# A nanobody against a bacterial nuclease domain

The target was a bacterial protein containing a Phage-Barnase-EndoU-ColicinE5/D-RelE like nuclease 3 domain, and the sequence used may be just one domain of it.

Target sequence: MKMIYSIHHIPIRITDERLYHIISNHPELQNMDDEIEKTLTDPDLIQEGDFGELLAIRLYPKTPITENKYLVVVYKETKQDGFIITAYYTSMFSKRRKVIWKR

The site took in a largely helical stretch from Y20 to Q30, strand residues L55, V74, T86 and Y88, and loops bearing D50, E53, P64, I65 and R97.

The binder was a 119-residue nanobody, which began without a reliable modelled pose.

Starting sequence: QVQLVESGGGLVQPGGSLRLSCAASGSTSSLNSMGWYRQAPGEQRESVASMSREGYTWYADSVKGRFTISRDNAKNTVALQMNSLKPEDTAVYYCHAGSYSDSGYPDYWGQGTQVTVSS

A model of the two together, with the target as the first chain:
Amino acid sequence: MKMIYSIHHIPIRITDERLYHIISNHPELQNMDDEIEKTLTDPDLIQEGDFGELLAIRLYPKTPITENKYLVVVYKETKQDGFIITAYYTSMFSKRRKVIWKR
Amino acid sequence: QVQLVESGGGLVQPGGSLRLSCAASGSTSSLNSMGWYRQAPGEQRESVASMSREGYTWYADSVKGRFTISRDNAKNTVALQMNSLKPEDTAVYYCHAGSYSDSGYPDYWGQGTQVTVSS
């Protein structure tokens, strides 16, 4: 298990079991642990999801898929701690969601 | 909003082969990964193989070299070629798909197809 502090200084749990499930469902994320962690600690922006989750988003010029993709890391955060839900690359993120933090 | 239908399960002898197929219908343009899970009686459901829309593959260690996943993005189908089957491969196999969505990241599941490997 690894803990990475969010921009709100909340420890976010990343368990080996959770990472395994993310990679098994998103095989392009194999060997992208550093990018997942970097996106949590140093996002370009954070959006609020529909059910109280947070979406940390960072643009990467090089990815396993193509150039210039966003990595989205979806996580939940309480006042004391949090945990990663999932992650994925995308060419576009929703412009409808509330931005709660921006670089 | 996505429906998954599996086919191809059955009874086979050890060392035999089966091919599972899964077709997705509905709002399929946002699908990212498609793949297979399995669950044996009394055990937890486990991931078997998956493929991203771009062709990246993942296999559980227990099936590497024996199973091959393939995908037709135009038809929104995924198949699992299972060779050199063993009794421990006996399980219900579920098709699984993940989606890019503005509503988060929904997962979709099929109803399951039984695979039995028995002499």

Numbering runs sequentially along each chain, with no antibody scheme. Every structure here was predicted, and every effect on binding was a computed judgement of that structure rather than a measurement.

## CDR3 and its neighbours

We begin with S50V+Y100R, in the binder's CDR2 and CDR3, which was predicted to destabilize binding. Neither this variant nor the start had a dependable pose, so contacts cannot tell us why. The start remained the running best.

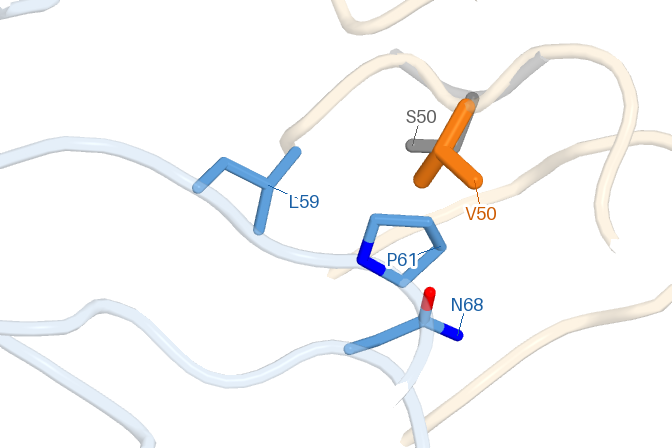
S50V near target L59, P61 and N68, with the old binder laid onto the new pose; close-ups show the old side chain gray, the new one orange and target residues blue. These views use one predicted model apiece and draw its polar contacts as dashes; only those that persist from model to model count as bonds in the text.

The binder with G104E, in CDR3, was predicted to outbind the start by a wide margin, and became the running best. Glycine had offered no side chain, whereas glutamate formed a salt bridge with target R97. That charge pair plausibly anchored the loop, and we now had a pose to read.

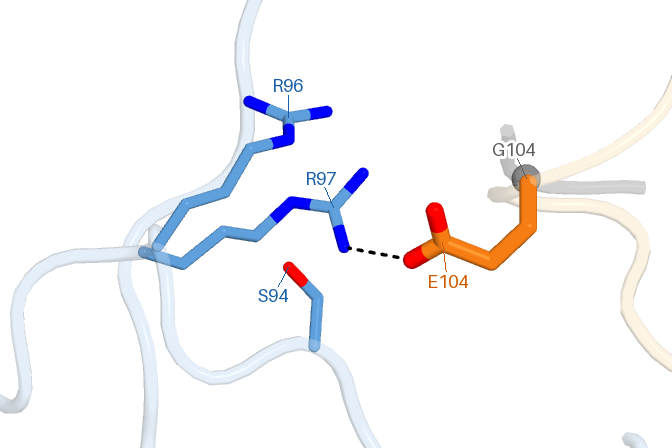
G104E with target S94, R96 and R97, the old binder laid onto the new pose.

Set against this new running best, S103G had far inferior predicted binding. The serine had packed against and hydrogen-bonded to target Y88, while its backbone bonded to R97. With glycine the pose became uncertain, perhaps because the loop lost a contact and gained flexibility at once.

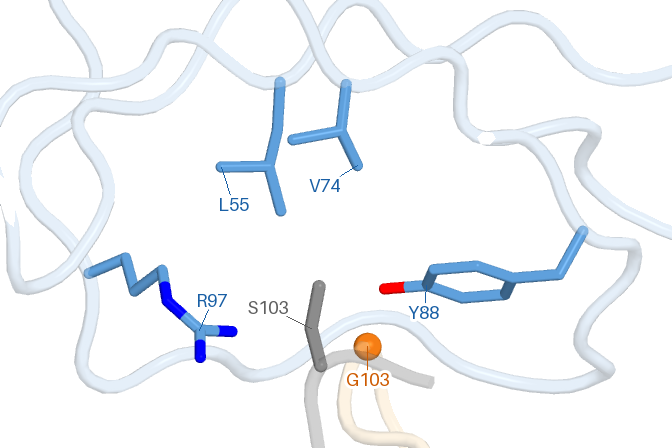
S103G with target L55, V74, Y88 and R97, the variant laid onto the earlier pose.

Y100D came out as probably much looser than the running best. The tyrosine had rested on target I65, and with aspartate no convincing pose remained. Another negative charge may have been unwelcome in an already acidic loop, facing a surface that includes target E28.

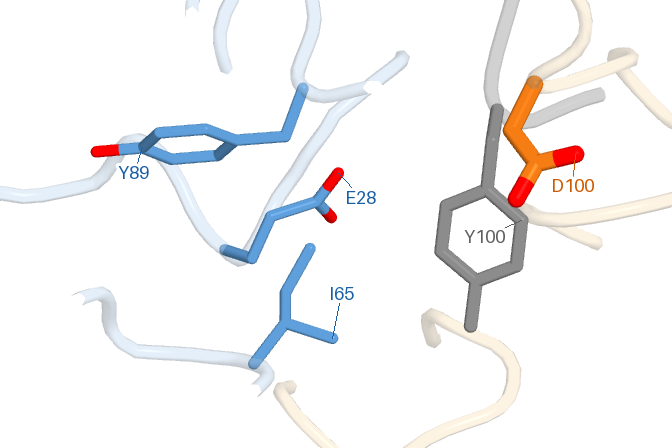
Y100D with target E28, I65 and Y89.

With D102Q, the modelled hold on the target was looser. The aspartate had hydrogen-bonded to target H26 and T86 and packed against both and Y88; glutamine only grazed Y88. Binder Y100 also left target I65, and binder S103 lost its bond to R97. A neutral amide seemed a poor substitute for the carboxylate.

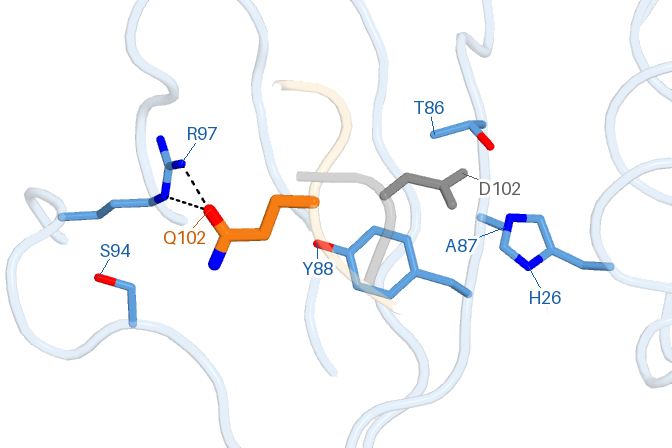
D102Q with target H26, T86, A87, Y88, S94 and R97.

With S33R+S103Y, predicted engagement faded sharply. Binder S33, in CDR1, had bonded to the backbone of target N25, and S103 had held Y88 and R97. Two small residues became bulky together and the pose was no longer trustworthy, so neither could be singled out.

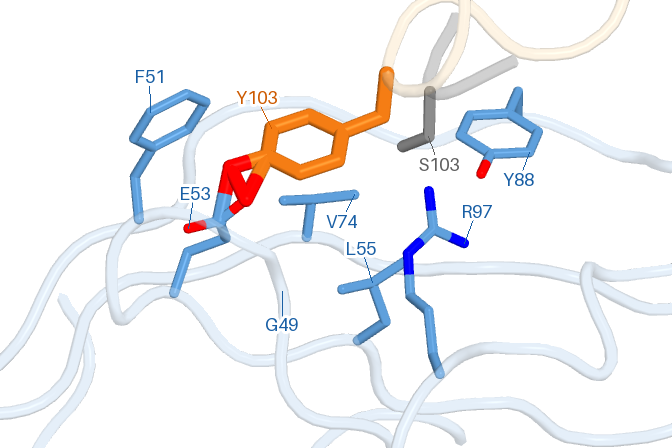
S103Y with target G49, F51, E53, L55, V74, Y88 and R97.

## The helical stretch and the strands

W58H, in CDR2, was computed to be strongly destabilizing for binding. Tryptophan had lain across target Y20, I23, S24, P27 and Q30, and histidine gave no settled pose. This patch likely needed a more hydrophobic partner than a small polar ring.

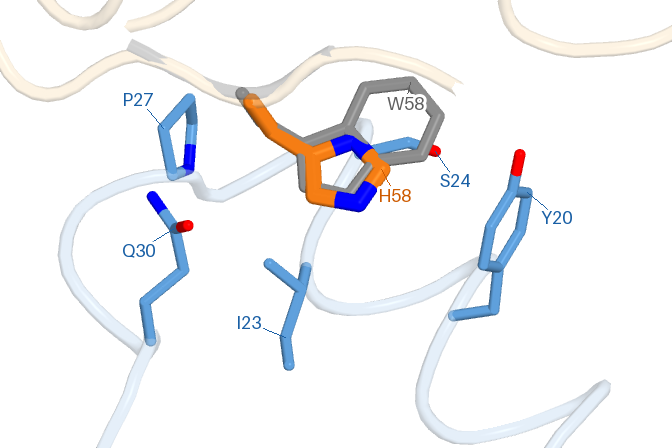
W58H with target Y20, I23, S24, P27 and Q30, the variant laid onto the earlier pose.

The binder with D102E matched the running best in predicted binding and was not kept. Glutamate reproduced the hydrogen bonds to target H26 and T86 and the packing on Y88. Compare glutamine, which is about the same size: the charge apparently mattered more than the length.

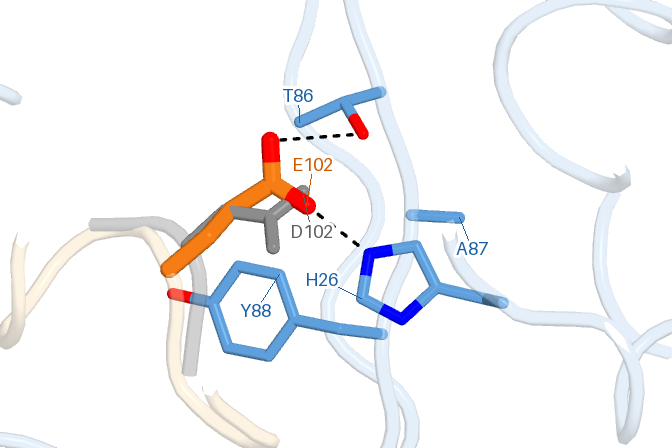
D102E with target H26, T86, A87 and Y88.

When E54Y+S101N was set against the running best, its predicted binding proved superior, and both mutations were carried forward. In CDR2, tyrosine kept the packing on target I65 while removing a negative charge close to target E28. In CDR3, asparagine kept serine's packing on target Y88 and added a hydrogen bond to it.

Elsewhere, binder N32 gained bonds to target N25 and H26, and binder S33 packed on N25, while binder Y37, W58 and Y100 lost contacts with N25, P27 and I65, respectively. Either mutation, or both, could have brought the gain.

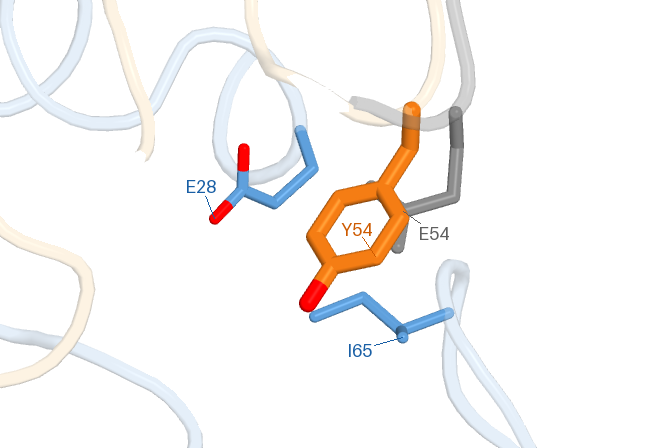
E54Y with target E28 and I65.

Y56R, in CDR2, was flagged as probably far looser. Tyrosine had packed on target P27, E28 and P64 and bonded to the P64 backbone. Arginine kept P27 and E28 but let go of P64. Despite some new contacts elsewhere, CDR3 lost part of its grip on target Y88, and binder E104 came close to the like-charged target D50. A flat ring probably suited the two prolines better.

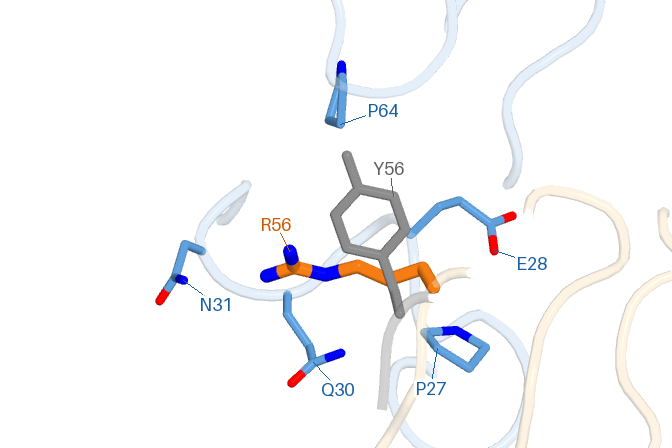
Y56R with target P27, E28, Q30, N31 and P64.

Judged against the running best, S103Y alone had a firmer modelled hold, and it was adopted. Tyrosine gave up serine's contacts with target Y88 and R97, but packed on E53, L55 and V74 and hydrogen-bonded to E53 and the D50 backbone. Binder N32 lost its bonds to target N25 and H26, binder S50 left S24, and binder W58 regained P27. The result casts suspicion on S33R in the earlier pair, although the background had changed since.

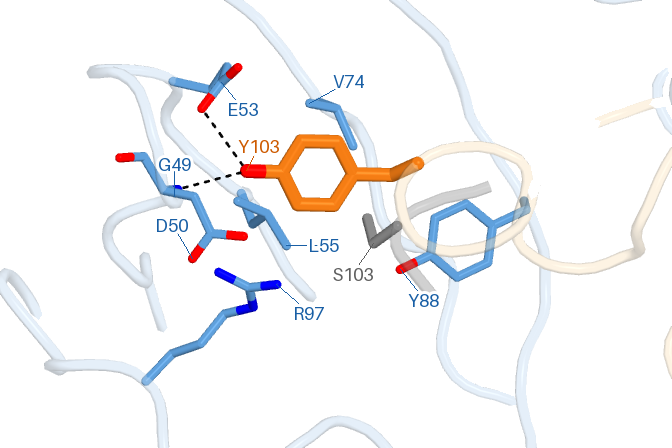
S103Y with target G49, D50, E53, L55, V74, Y88 and R97.

With Y54I+Y103H, engagement was expected to fade. Isoleucine packed on target I65 as tyrosine had. Histidine retained L55, V74 and the bond to E53, but lost the D50 backbone bond and the packing on E53. The contacts pointed to position 103, though this pair could not establish that.

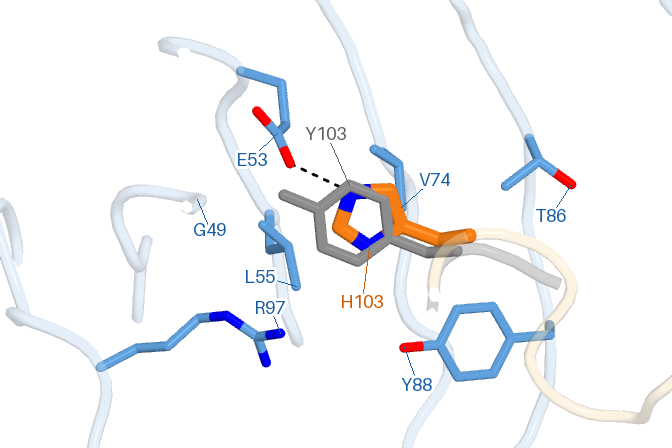
Y103H with target G49, E53, L55, V74, T86, Y88 and R97.

The predicted verdict on W58I+Y100R was stabilizing, and it became the running best. Isoleucine kept target I23, P27 and Q30 and traded S24 for Y20, consistent with a patch that favors hydrophobic side chains. Arginine, like tyrosine by this stage, only brushed the target. Binder N32 recovered its bonds to target N25 and H26, and binder S50 returned to S24. The two mutations' shares could not be separated.

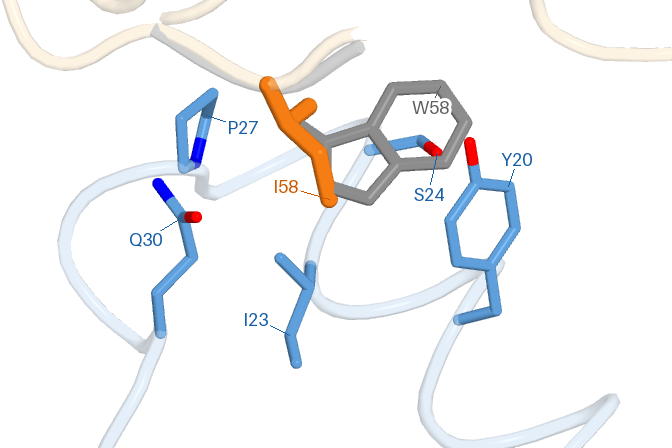
W58I with target Y20, I23, S24, P27 and Q30.

## Across CDR2 and CDR3

The binder with Y103H+D107S was predicted to underperform the running best. Histidine packed on target L55, V74 and Y88 without either of tyrosine's hydrogen bonds. Serine dropped the bond that binder D107 had made to target N25, and binder D102 lost its own bond to N25. Both mutations removed polar contacts, so either might have contributed.

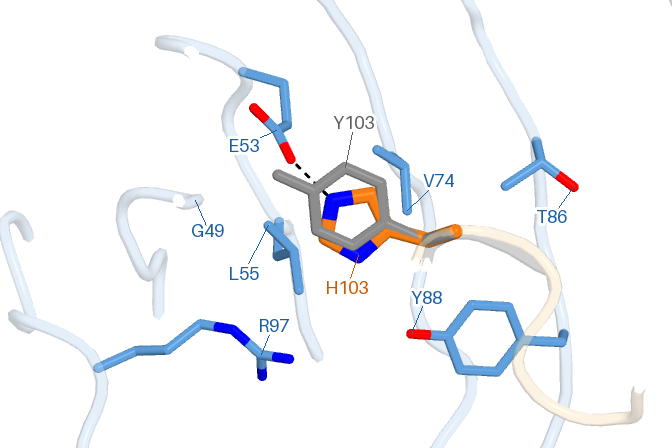
Y103H with target G49, E53, L55, V74, T86, Y88 and R97.

Y59M+R100S was indistinguishable from the running best in computed binding, and was left behind. Before and after, binder position 59 only skimmed target Y20, and position 100 only skimmed H26 and Y88. That serine could stand in for arginine hints that the preceding gain owed more to W58I.

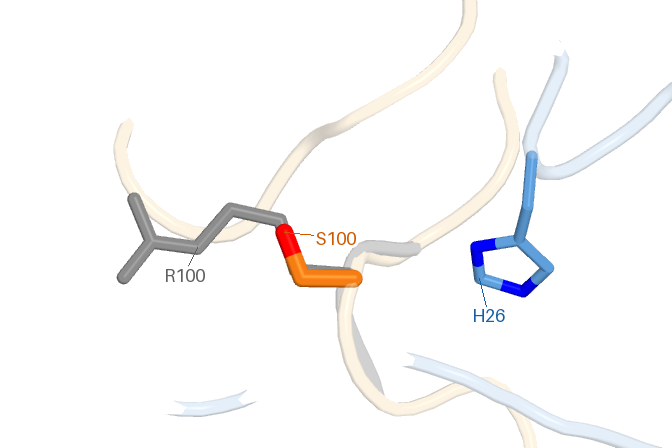
R100S with target H26.

Y54F+Y56F, too, was probably indistinguishable from the running best, which stayed in place. Binder F54 still packed on target E28 and I65, and binder F56 on P27, E28 and P64. Losing the hydrogen bond to the P64 backbone had no evident cost, so the rings seemed to matter more than their hydroxyls.

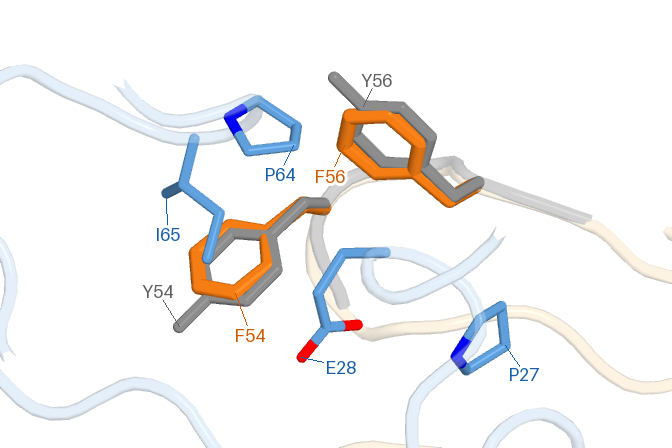
Y56F and Y54F with target P27, E28, P64 and I65.

Y103V had a looser predicted hold. Valine packed on target V74 and Y88 but no longer reached D50, E53 or L55, and binder D102 lost its bond to target N25. A short hydrophobic side chain apparently could do only part of tyrosine's job.

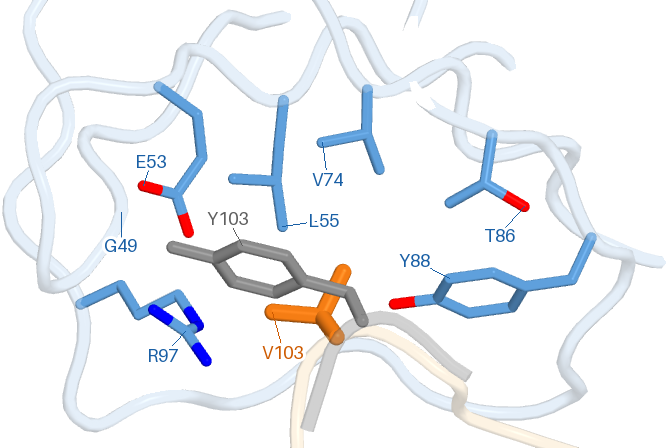
Y103V with target G49, E53, L55, V74, T86, Y88 and R97.

With Y103H on its own, modelled engagement weakened. Histidine packed on target V74 and Y88 and bonded to Y88, but gave up D50, E53 and L55. Its contacts differed among the variants that carried it, yet it never reached the D50 backbone, presumably because it is shorter than tyrosine.

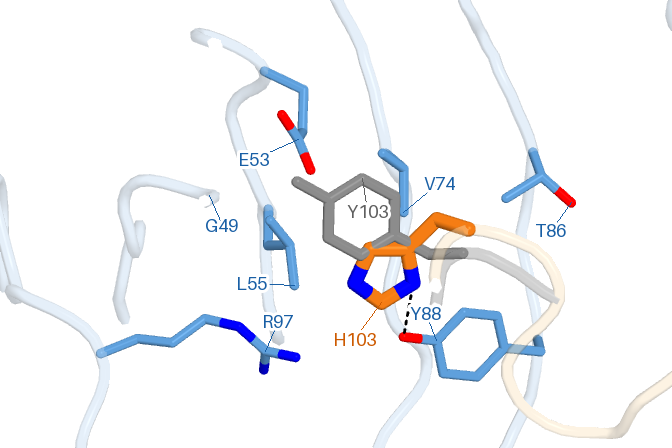
Y103H with target G49, E53, L55, V74, T86, Y88 and R97.

The reversion N101S was predicted to destabilize binding. Serine still packed on target Y88 but lost the hydrogen bond, and new packing of binder Y103 on target R97 did not compensate. This isolates a contribution from asparagine, most likely through that bond.

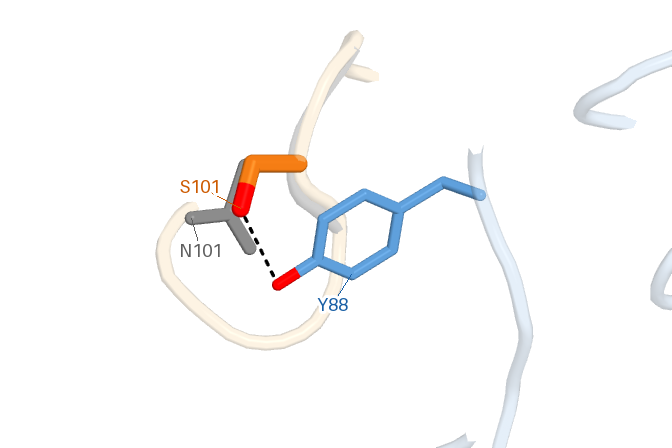
N101S with target Y88.

## The whole interface

The best design overall was the one reached with W58I+Y100R, which carried E54Y+W58I+Y100R+S101N+S103Y+G104E relative to the start. It had a confidently modelled interface and far better predicted binding than the starting nanobody.

Final sequence: QVQLVESGGGLVQPGGSLRLSCAASGSTSSLNSMGWYRQAPGEQRESVASMSRYGYTIYADSVKGRFTISRDNAKNTVALQMNSLKPEDTAVYYCHAGSRNDYEYPDYWGQGTQVTVSS

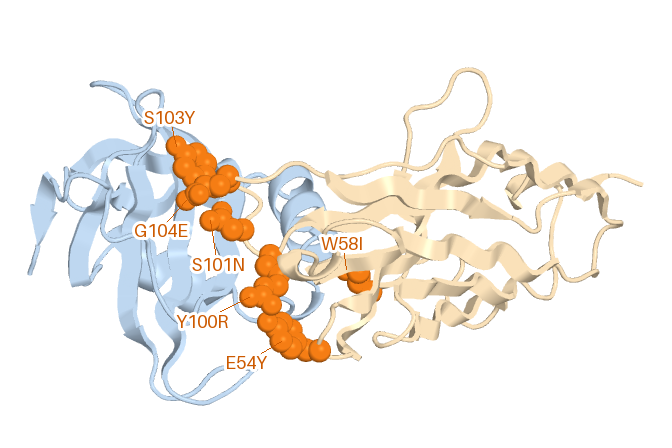
The final complex, with the target pale blue, the binder pale orange and side chains that differ from the start as orange spheres.

So what did this target want? In CDR3, the predictions favored glutamate at 104 to pair with target R97, and tyrosine at 103 to cover L55 and V74 while bonding to D50 and E53. They favored either acid at 102, against target H26 and T86, and asparagine at 101, against Y88.

In CDR2, they favored a hydrophobic residue at 58 for target Y20, I23 and P27, an aromatic ring at 56 for P27 and P64, and probably an uncharged ring at 54 beside E28 and I65. Binder N32, S33 and D107 added hydrogen bonds around target N25, though none was tested alone. Positions 59 and 100 lay at the margin and tolerated some change.

The predictions argued against glycine, valine or histidine at 103, glutamine at 102, serine at 101, aspartate at 100, histidine at 58 and arginine at 56, and less certainly against arginine at 33.